Designing a minibinder for a bacterial YdhG-like protein

The target is a YdhG-like domain-containing protein from bacteria, and the sequence here may be just one domain of it. Its site combines strands, a short helical stretch and several loops.

Target sequence: MEAFDDIHARLRAVMLDNAPGQVVGKDEAGDLVVRTAAVDPKTGQPGWFGTVTIKKSYVAYHLMPLYTDAALSESVSPALAKRRQGKTCFNFKAVDEALFGELALLTRRAAGL

The starting binder has 85 residues and three helices: VNVAELRKQLDFLFYQLYLLMQVFGDDEEARRIWDQLDDLEEELTEVADTDDEESVKKIEIKIQKVAVELVRLSFRFAIEYFSNR

On the target, the strands supply Asp31, Arg35 and His62, and the helical stretch supplies Met64, Tyr67 and Thr68. The loops include Asp40 to Trp48, Lys55 to Tyr58, and Gln85. All structures here are computer predictions, and each outcome is a computed assessment of the interface, not a measurement. Every mutant is made from the working design, the best so far, and compared with it.

What does Leu20→Asn/Gly25→Pro do to the starting binder? Predicted affinity falls sharply. Position 20, in the first helix, makes no lasting target contact in either form. In the following loop, proline keeps glycine's backbone hydrogen bond to target Trp48 and adds contact with Arg35 and Gln45 to Gly47, but binder Val23 and Phe24 lose contacts nearby. The rigid ring may distort the loop, or asparagine may weaken the helix.

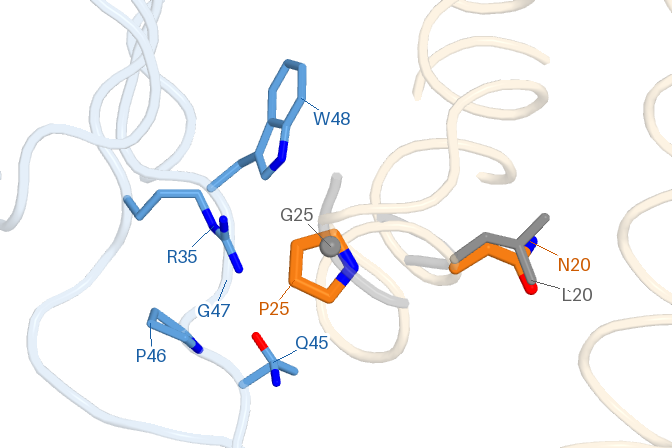
Gly25→Pro and Leu20→Asn are shown with target Arg35, Gln45 and Trp48, with old side chains gray, new ones orange and target residues blue. Throughout, dashed lines are the polar contacts of just the one model drawn; only those that persist from model to model count as bonds in the text.

How does Phe14→Trp/Met21→Ile fare in the first helix? It is inferior by the score. Tryptophan reaches target His62, which phenylalanine only grazed, and isoleucine meets target Trp48 as methionine did. However, binder Gly25 loses its bond to Trp48, and binder Asp35 and Asp38 lose their salt bridges to target Lys55. The new shapes may shift how the binder sits.

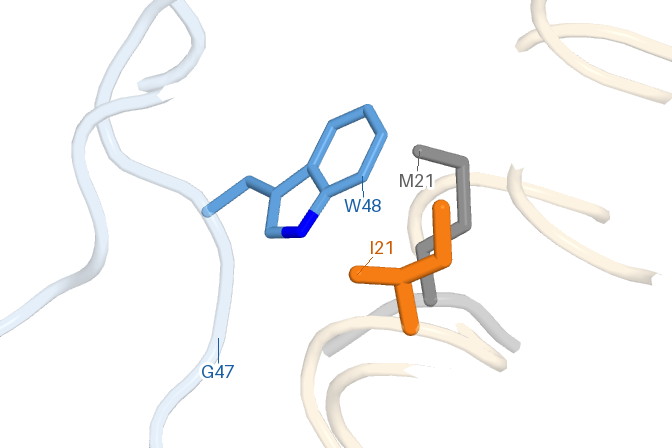
Met21→Ile is shown with target Gly47 and Trp48.

What about Asp11→Tyr/Asp38→Ile? This mutant is expected to hurt badly, and no reliable complex emerges. Binder Asp11 only brushed target Gly86, whereas Asp38, in the second helix, paired with target Lys55 and hydrogen bonded to His62. Isoleucine's side chain can do neither, a plausible cause, though the tyrosine may contribute.

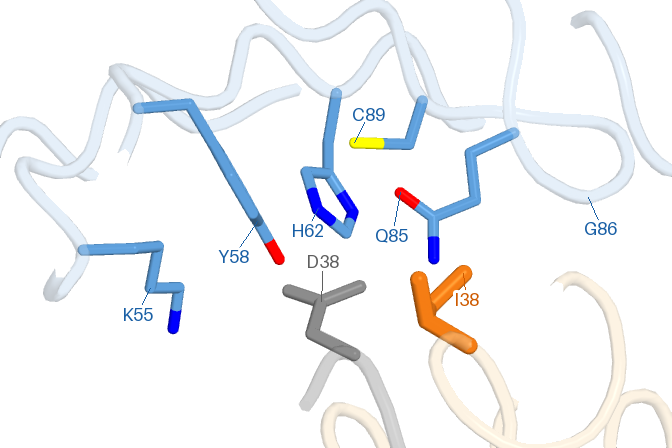
Asp38→Ile is shown with target Lys55, Tyr58 and His62.

Where does Tyr18→Ser/Asp38→Leu/Glu42→Gln leave us? Predicted affinity drops steeply, with the binder's placement uncertain. Serine is too small to cover target Met64, Tyr67 and Thr68 as the tyrosine ring did, leucine removes the polar partner for target His62, and glutamine removes a charge beside target Tyr58. Any of these could matter.

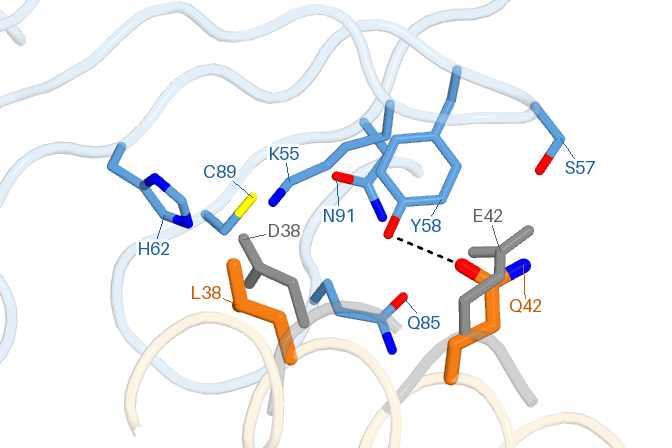
Asp38→Leu and Glu42→Gln are shown with target Lys55, Ser57, Tyr58 and His62.

What happens with Gly25→Pro/Trp34→Phe/Asp38→Ser? It is predicted to impair binding greatly. Phenylalanine keeps tryptophan's contacts with target His62 and Met64 and adds Trp48. Serine hydrogen bonds to target Lys55 but loses the salt bridge and the link to His62, while proline gives up the backbone bond to target Trp48. Extra surface contact apparently cannot repay those polar losses.

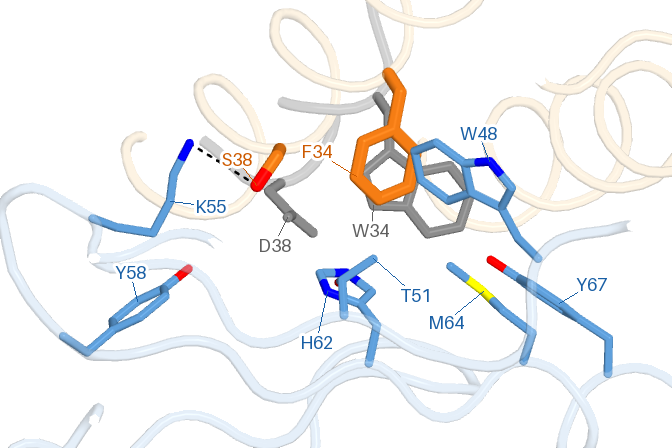
Trp34→Phe and Asp38→Ser are shown with target Trp48, Lys55, His62 and Met64.

And Gln22→Arg/Asp38→Gln/Glu41→Met? The mutant is far inferior by the score. Binder Gln22 lay against target Gly47 and bonded to the Trp48 backbone, and arginine does neither. Glutamine at 38 only skims target Lys55 and His62, so polarity alone seems insufficient there. Methionine retains glutamate's contact with target Gln85.

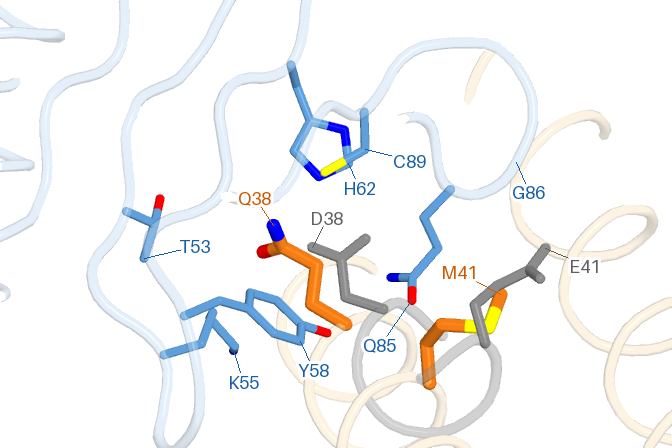
Asp38→Gln and Glu41→Met are shown with target Lys55, His62 and Gln85.

What follows from Gly25→Glu/Arg31→Met/Tyr81→Leu? Predicted affinity falls a long way. Glutamate gains a salt bridge to target Arg35 but loses glycine's bond to Trp48. Methionine abandons arginine's contacts with target Asp31, Trp48 and Thr53, and leucine, in the third helix, leaves target Lys42 and Thr43. The new charge pair probably cannot offset such widespread losses.

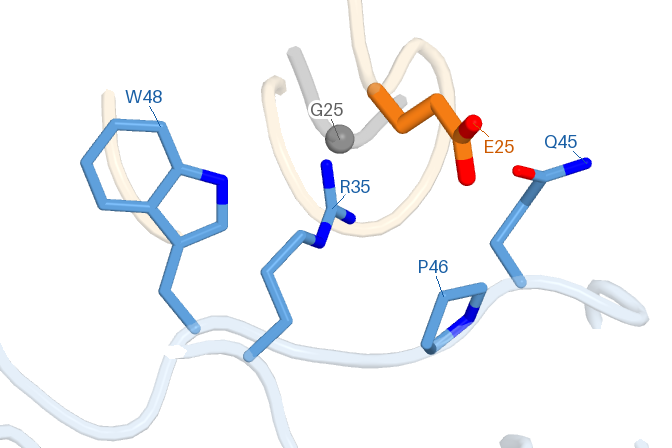
Gly25→Glu is shown with target Arg35, Gln45, Pro46 and Trp48.

How does Trp34→His/Asp35→Glu perform in the second helix? It is predicted to improve binding, and it becomes the working design. Locally, this is surprising: histidine only grazes target Met64, where tryptophan lay against both Met64 and His62, and glutamate drops the salt bridge to target Lys55. Binder Asp38 and Arg31 lose their salt bridges too. But binder Gly25 gains backbone bonds to target Arg35 and Gln45, and binder Asp26 pairs with that arginine. Perhaps the smaller ring lets the binder settle differently, although neither substitution is tested alone.

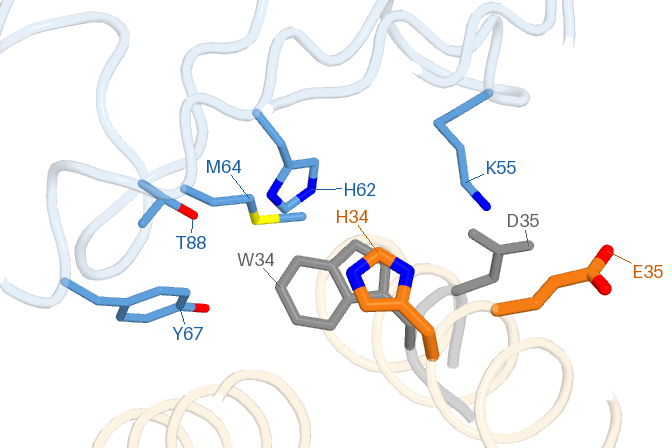
Trp34→His and Asp35→Glu are shown with target Lys55, His62 and Met64.

On this new background, what does Gly25→Pro/Glu42→Gln do? It is expected to hurt severely, and the model finds no dependable arrangement. In the working design, Gly25 bonds through its backbone to target Arg35, Gln45 and Trp48, while Glu42 nestles against target Lys55 to Tyr58, hydrogen bonding to the Lys56 and Ser57 backbone. Proline restricts the backbone and has no amide hydrogen, and glutamine trades an acceptor oxygen for a donor, so both networks may suffer.

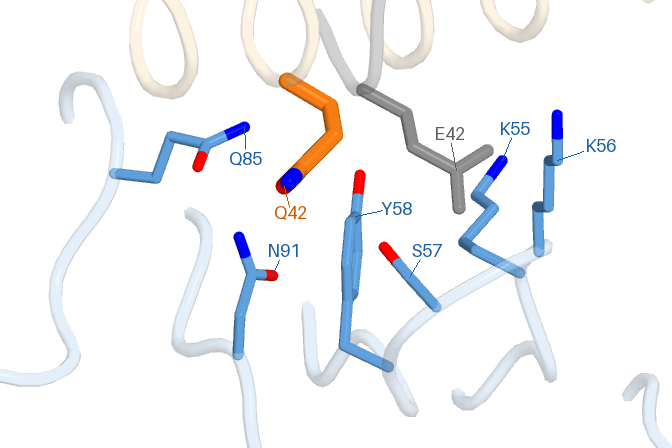
Glu42→Gln is shown with target Lys55, Lys56, Ser57 and Tyr58.

What comes of Tyr15→Phe/Tyr18→Phe/Glu41→Gln? Predicted affinity is essentially unchanged, and the working design stays. Phe15 still meets target Tyr67, Phe18 still covers target Met64, Tyr67 and Thr68, and Gln41 still touches target Gln85. This suggests that the rings do the work on this largely nonpolar patch, with little need for their hydroxyls.

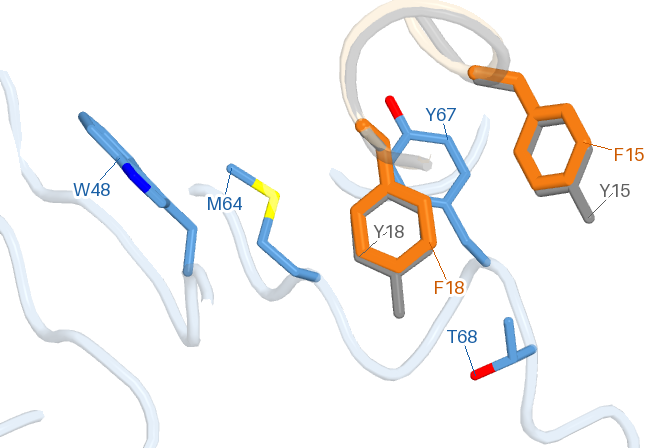
Tyr18→Phe and Tyr15→Phe are shown with target Met64, Tyr67 and Thr68.

How about Asp11→Glu/Asp27→Glu/Glu46→Ala? By the score, it is much inferior. Position 11 remains marginal, position 27 loses a faint contact with target Gln45, and alanine removes a hydrogen bond to target Ser57. Binder Arg31 and Asp38 regain their salt bridges, yet Gly25 loses its backbone bonds to target Arg35, Gln45 and Trp48. The seating of that loop appears to matter more than those charge pairs.

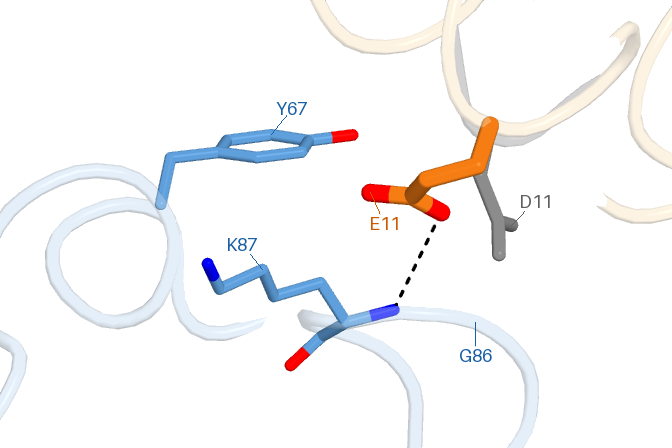
Asp11→Glu is shown with target Tyr67, Gly86 and Lys87.

What is the effect of Tyr18→Phe/Gly25→Pro/Glu46→Asp? It is predicted to impair binding heavily, leaving no trustworthy complex to inspect. Phe18 was tolerated earlier, so suspicion falls on proline in the binder's closely bonded loop, or on an aspartate that may be too short to reach target Ser57.

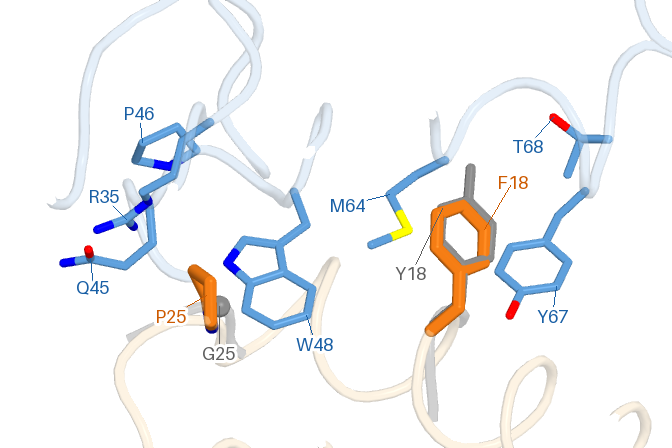
Gly25→Pro and Tyr18→Phe are shown with target Arg35, Gln45, Trp48, Met64 and Tyr67.

What does Tyr18→Phe/Glu41→Ala/Asn84→Leu bring? Predicted affinity rises, and all these substitutions pass into the working design. Phe18 keeps the tyrosine's contacts. Alanine largely withdraws from target Gln85, and binder Arg7 now touches and hydrogen bonds to that residue. Near the binder's C-terminus, leucine gives up a backbone bond to target Lys42 but rests against both Lys42 and Thr43. Room for Arg7 or broader nonpolar contact could explain the gain; the mutant does not separate them.

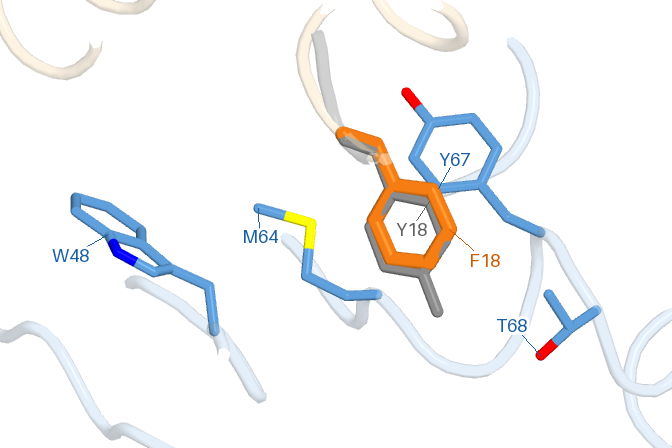
Tyr18→Phe is shown with target Trp48, Met64, Tyr67 and Thr68.

How does this design respond to Gly25→Pro/Asp26→Asn/Glu42→Gln? Predicted affinity plunges, and the binder cannot be placed with confidence. The proline and glutamine repeat an earlier unfavorable pairing, while asparagine removes the charge that paired with target Arg35. Its own cost cannot be read from this combination.

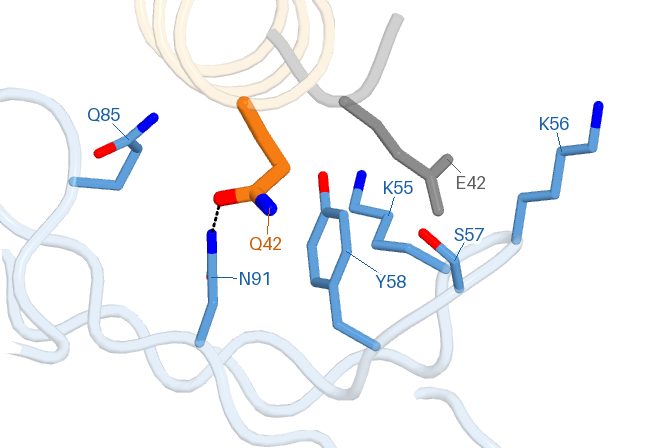
Glu42→Gln is shown with target Lys55, Lys56, Ser57 and Tyr58.

What do we get from Ala41→Asn/Glu42→Gln? It is expected to hurt. Asparagine makes contact with target Gln85, while binder Arg7 loses its close fit there. Gln42 keeps only its contact with target Tyr58, shedding glutamate's hydrogen bonds to the Lys56 to Tyr58 loop. A carboxylate probably suits this lysine-rich loop better than an amide, though the asparagine may share the blame.

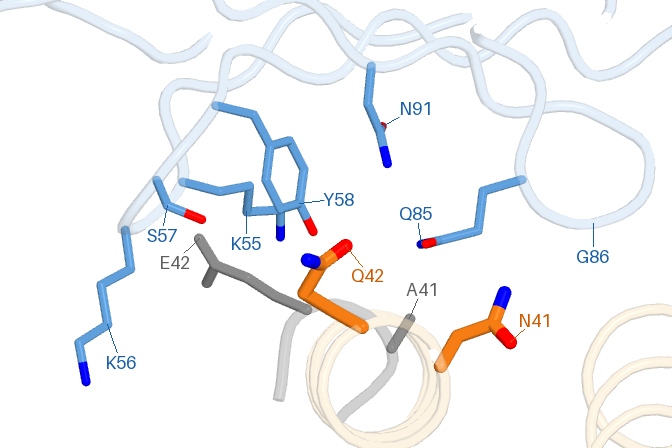
Glu42→Gln and Ala41→Asn are shown with target Lys56, Ser57, Tyr58 and Gln85.

How does Gly25→Asp/Leu84→Val turn out? It is far inferior by the score, with no convincing bound structure. Aspartate might seem a natural partner for target Arg35, but any side chain at 25 may crowd the loop or restrict a shape that glycine adopts easily. Valine may also lack leucine's reach to target Lys42 and Thr43.

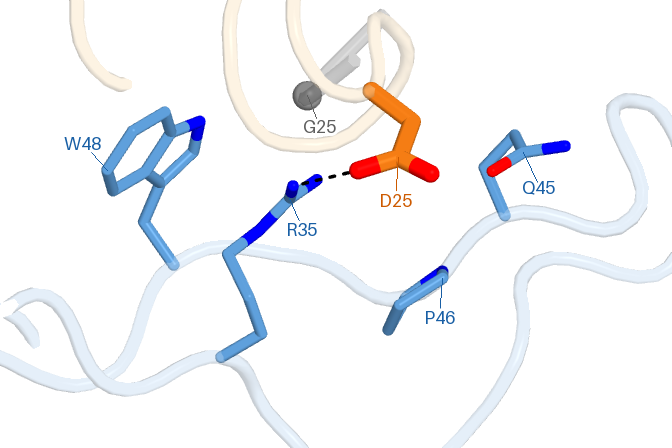
Gly25→Asp is shown with target Arg35, Gln45, Pro46 and Trp48.

And what of Gln22→His/Asp38→Ile/Asp39→Trp? Binding is predicted to be greatly impaired, and the complex is again unresolved. The replaced side chains bonded to the target's Trp48 backbone, His62 and Lys55, respectively. Histidine has a different reach from glutamine, and two hydrophobic residues now replace acids at a polar surface, which likely disrupts these links.

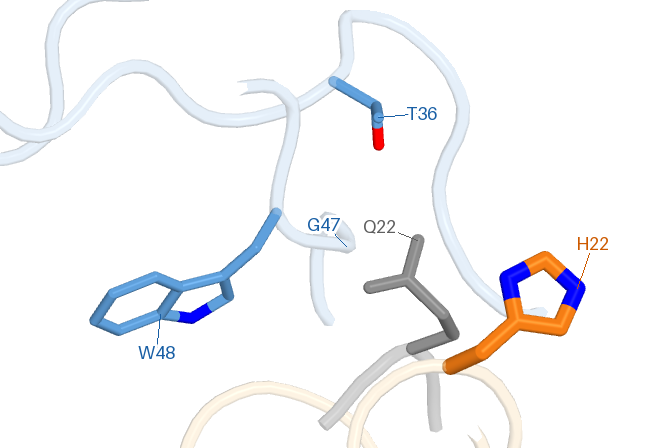
Gln22→His, laid onto the earlier design's pose, is shown with target Thr36, Gly47 and Trp48.

The best design overall carries Tyr18→Phe/Trp34→His/Asp35→Glu/Glu41→Ala/Asn84→Leu. It is far superior to the start by the score, and its interface is predicted with confidence.

Final sequence: VNVAELRKQLDFLFYQLFLLMQVFGDDEEARRIHEQLDDLAEELTEVADTDDEESVKKIEIKIQKVAVELVRLSFRFAIEYFSLR

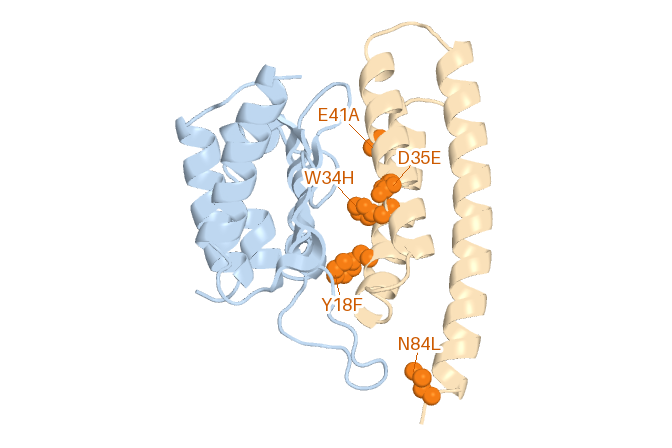
The whole final complex is shown with the target pale blue, the binder pale orange and the side chains that differ from the start as orange spheres.

What, then, does this target want? Since every mutant combines substitutions, the lessons for single positions are inferences. The predictions favor a close-fitting binder loop, with glycine at 25 bonding through its backbone to target Arg35, Gln45 and Trp48, and Asp26 pairing with that arginine. Beside it, binder Gln22 bonds to the Trp48 backbone and Met21 lies against that tryptophan. Aromatic rings at binder 15 and 18, either tyrosine or phenylalanine, suit the target's Met64, Tyr67 and Thr68 patch.

Along the binder's second helix, the predictions favor acids: Asp38 for target His62, Asp39 for Lys55, and Glu42 and Glu46 for the loop around Ser57. They also favor the binder's His34 with Glu35, and Ala41 together with Leu84, which joins Tyr81 at target Lys42. They argue against proline or an acid at 25, neutral replacements at 38, glutamine at 42, and adding bulk or salt bridges at the expense of the loop's backbone hydrogen bonds.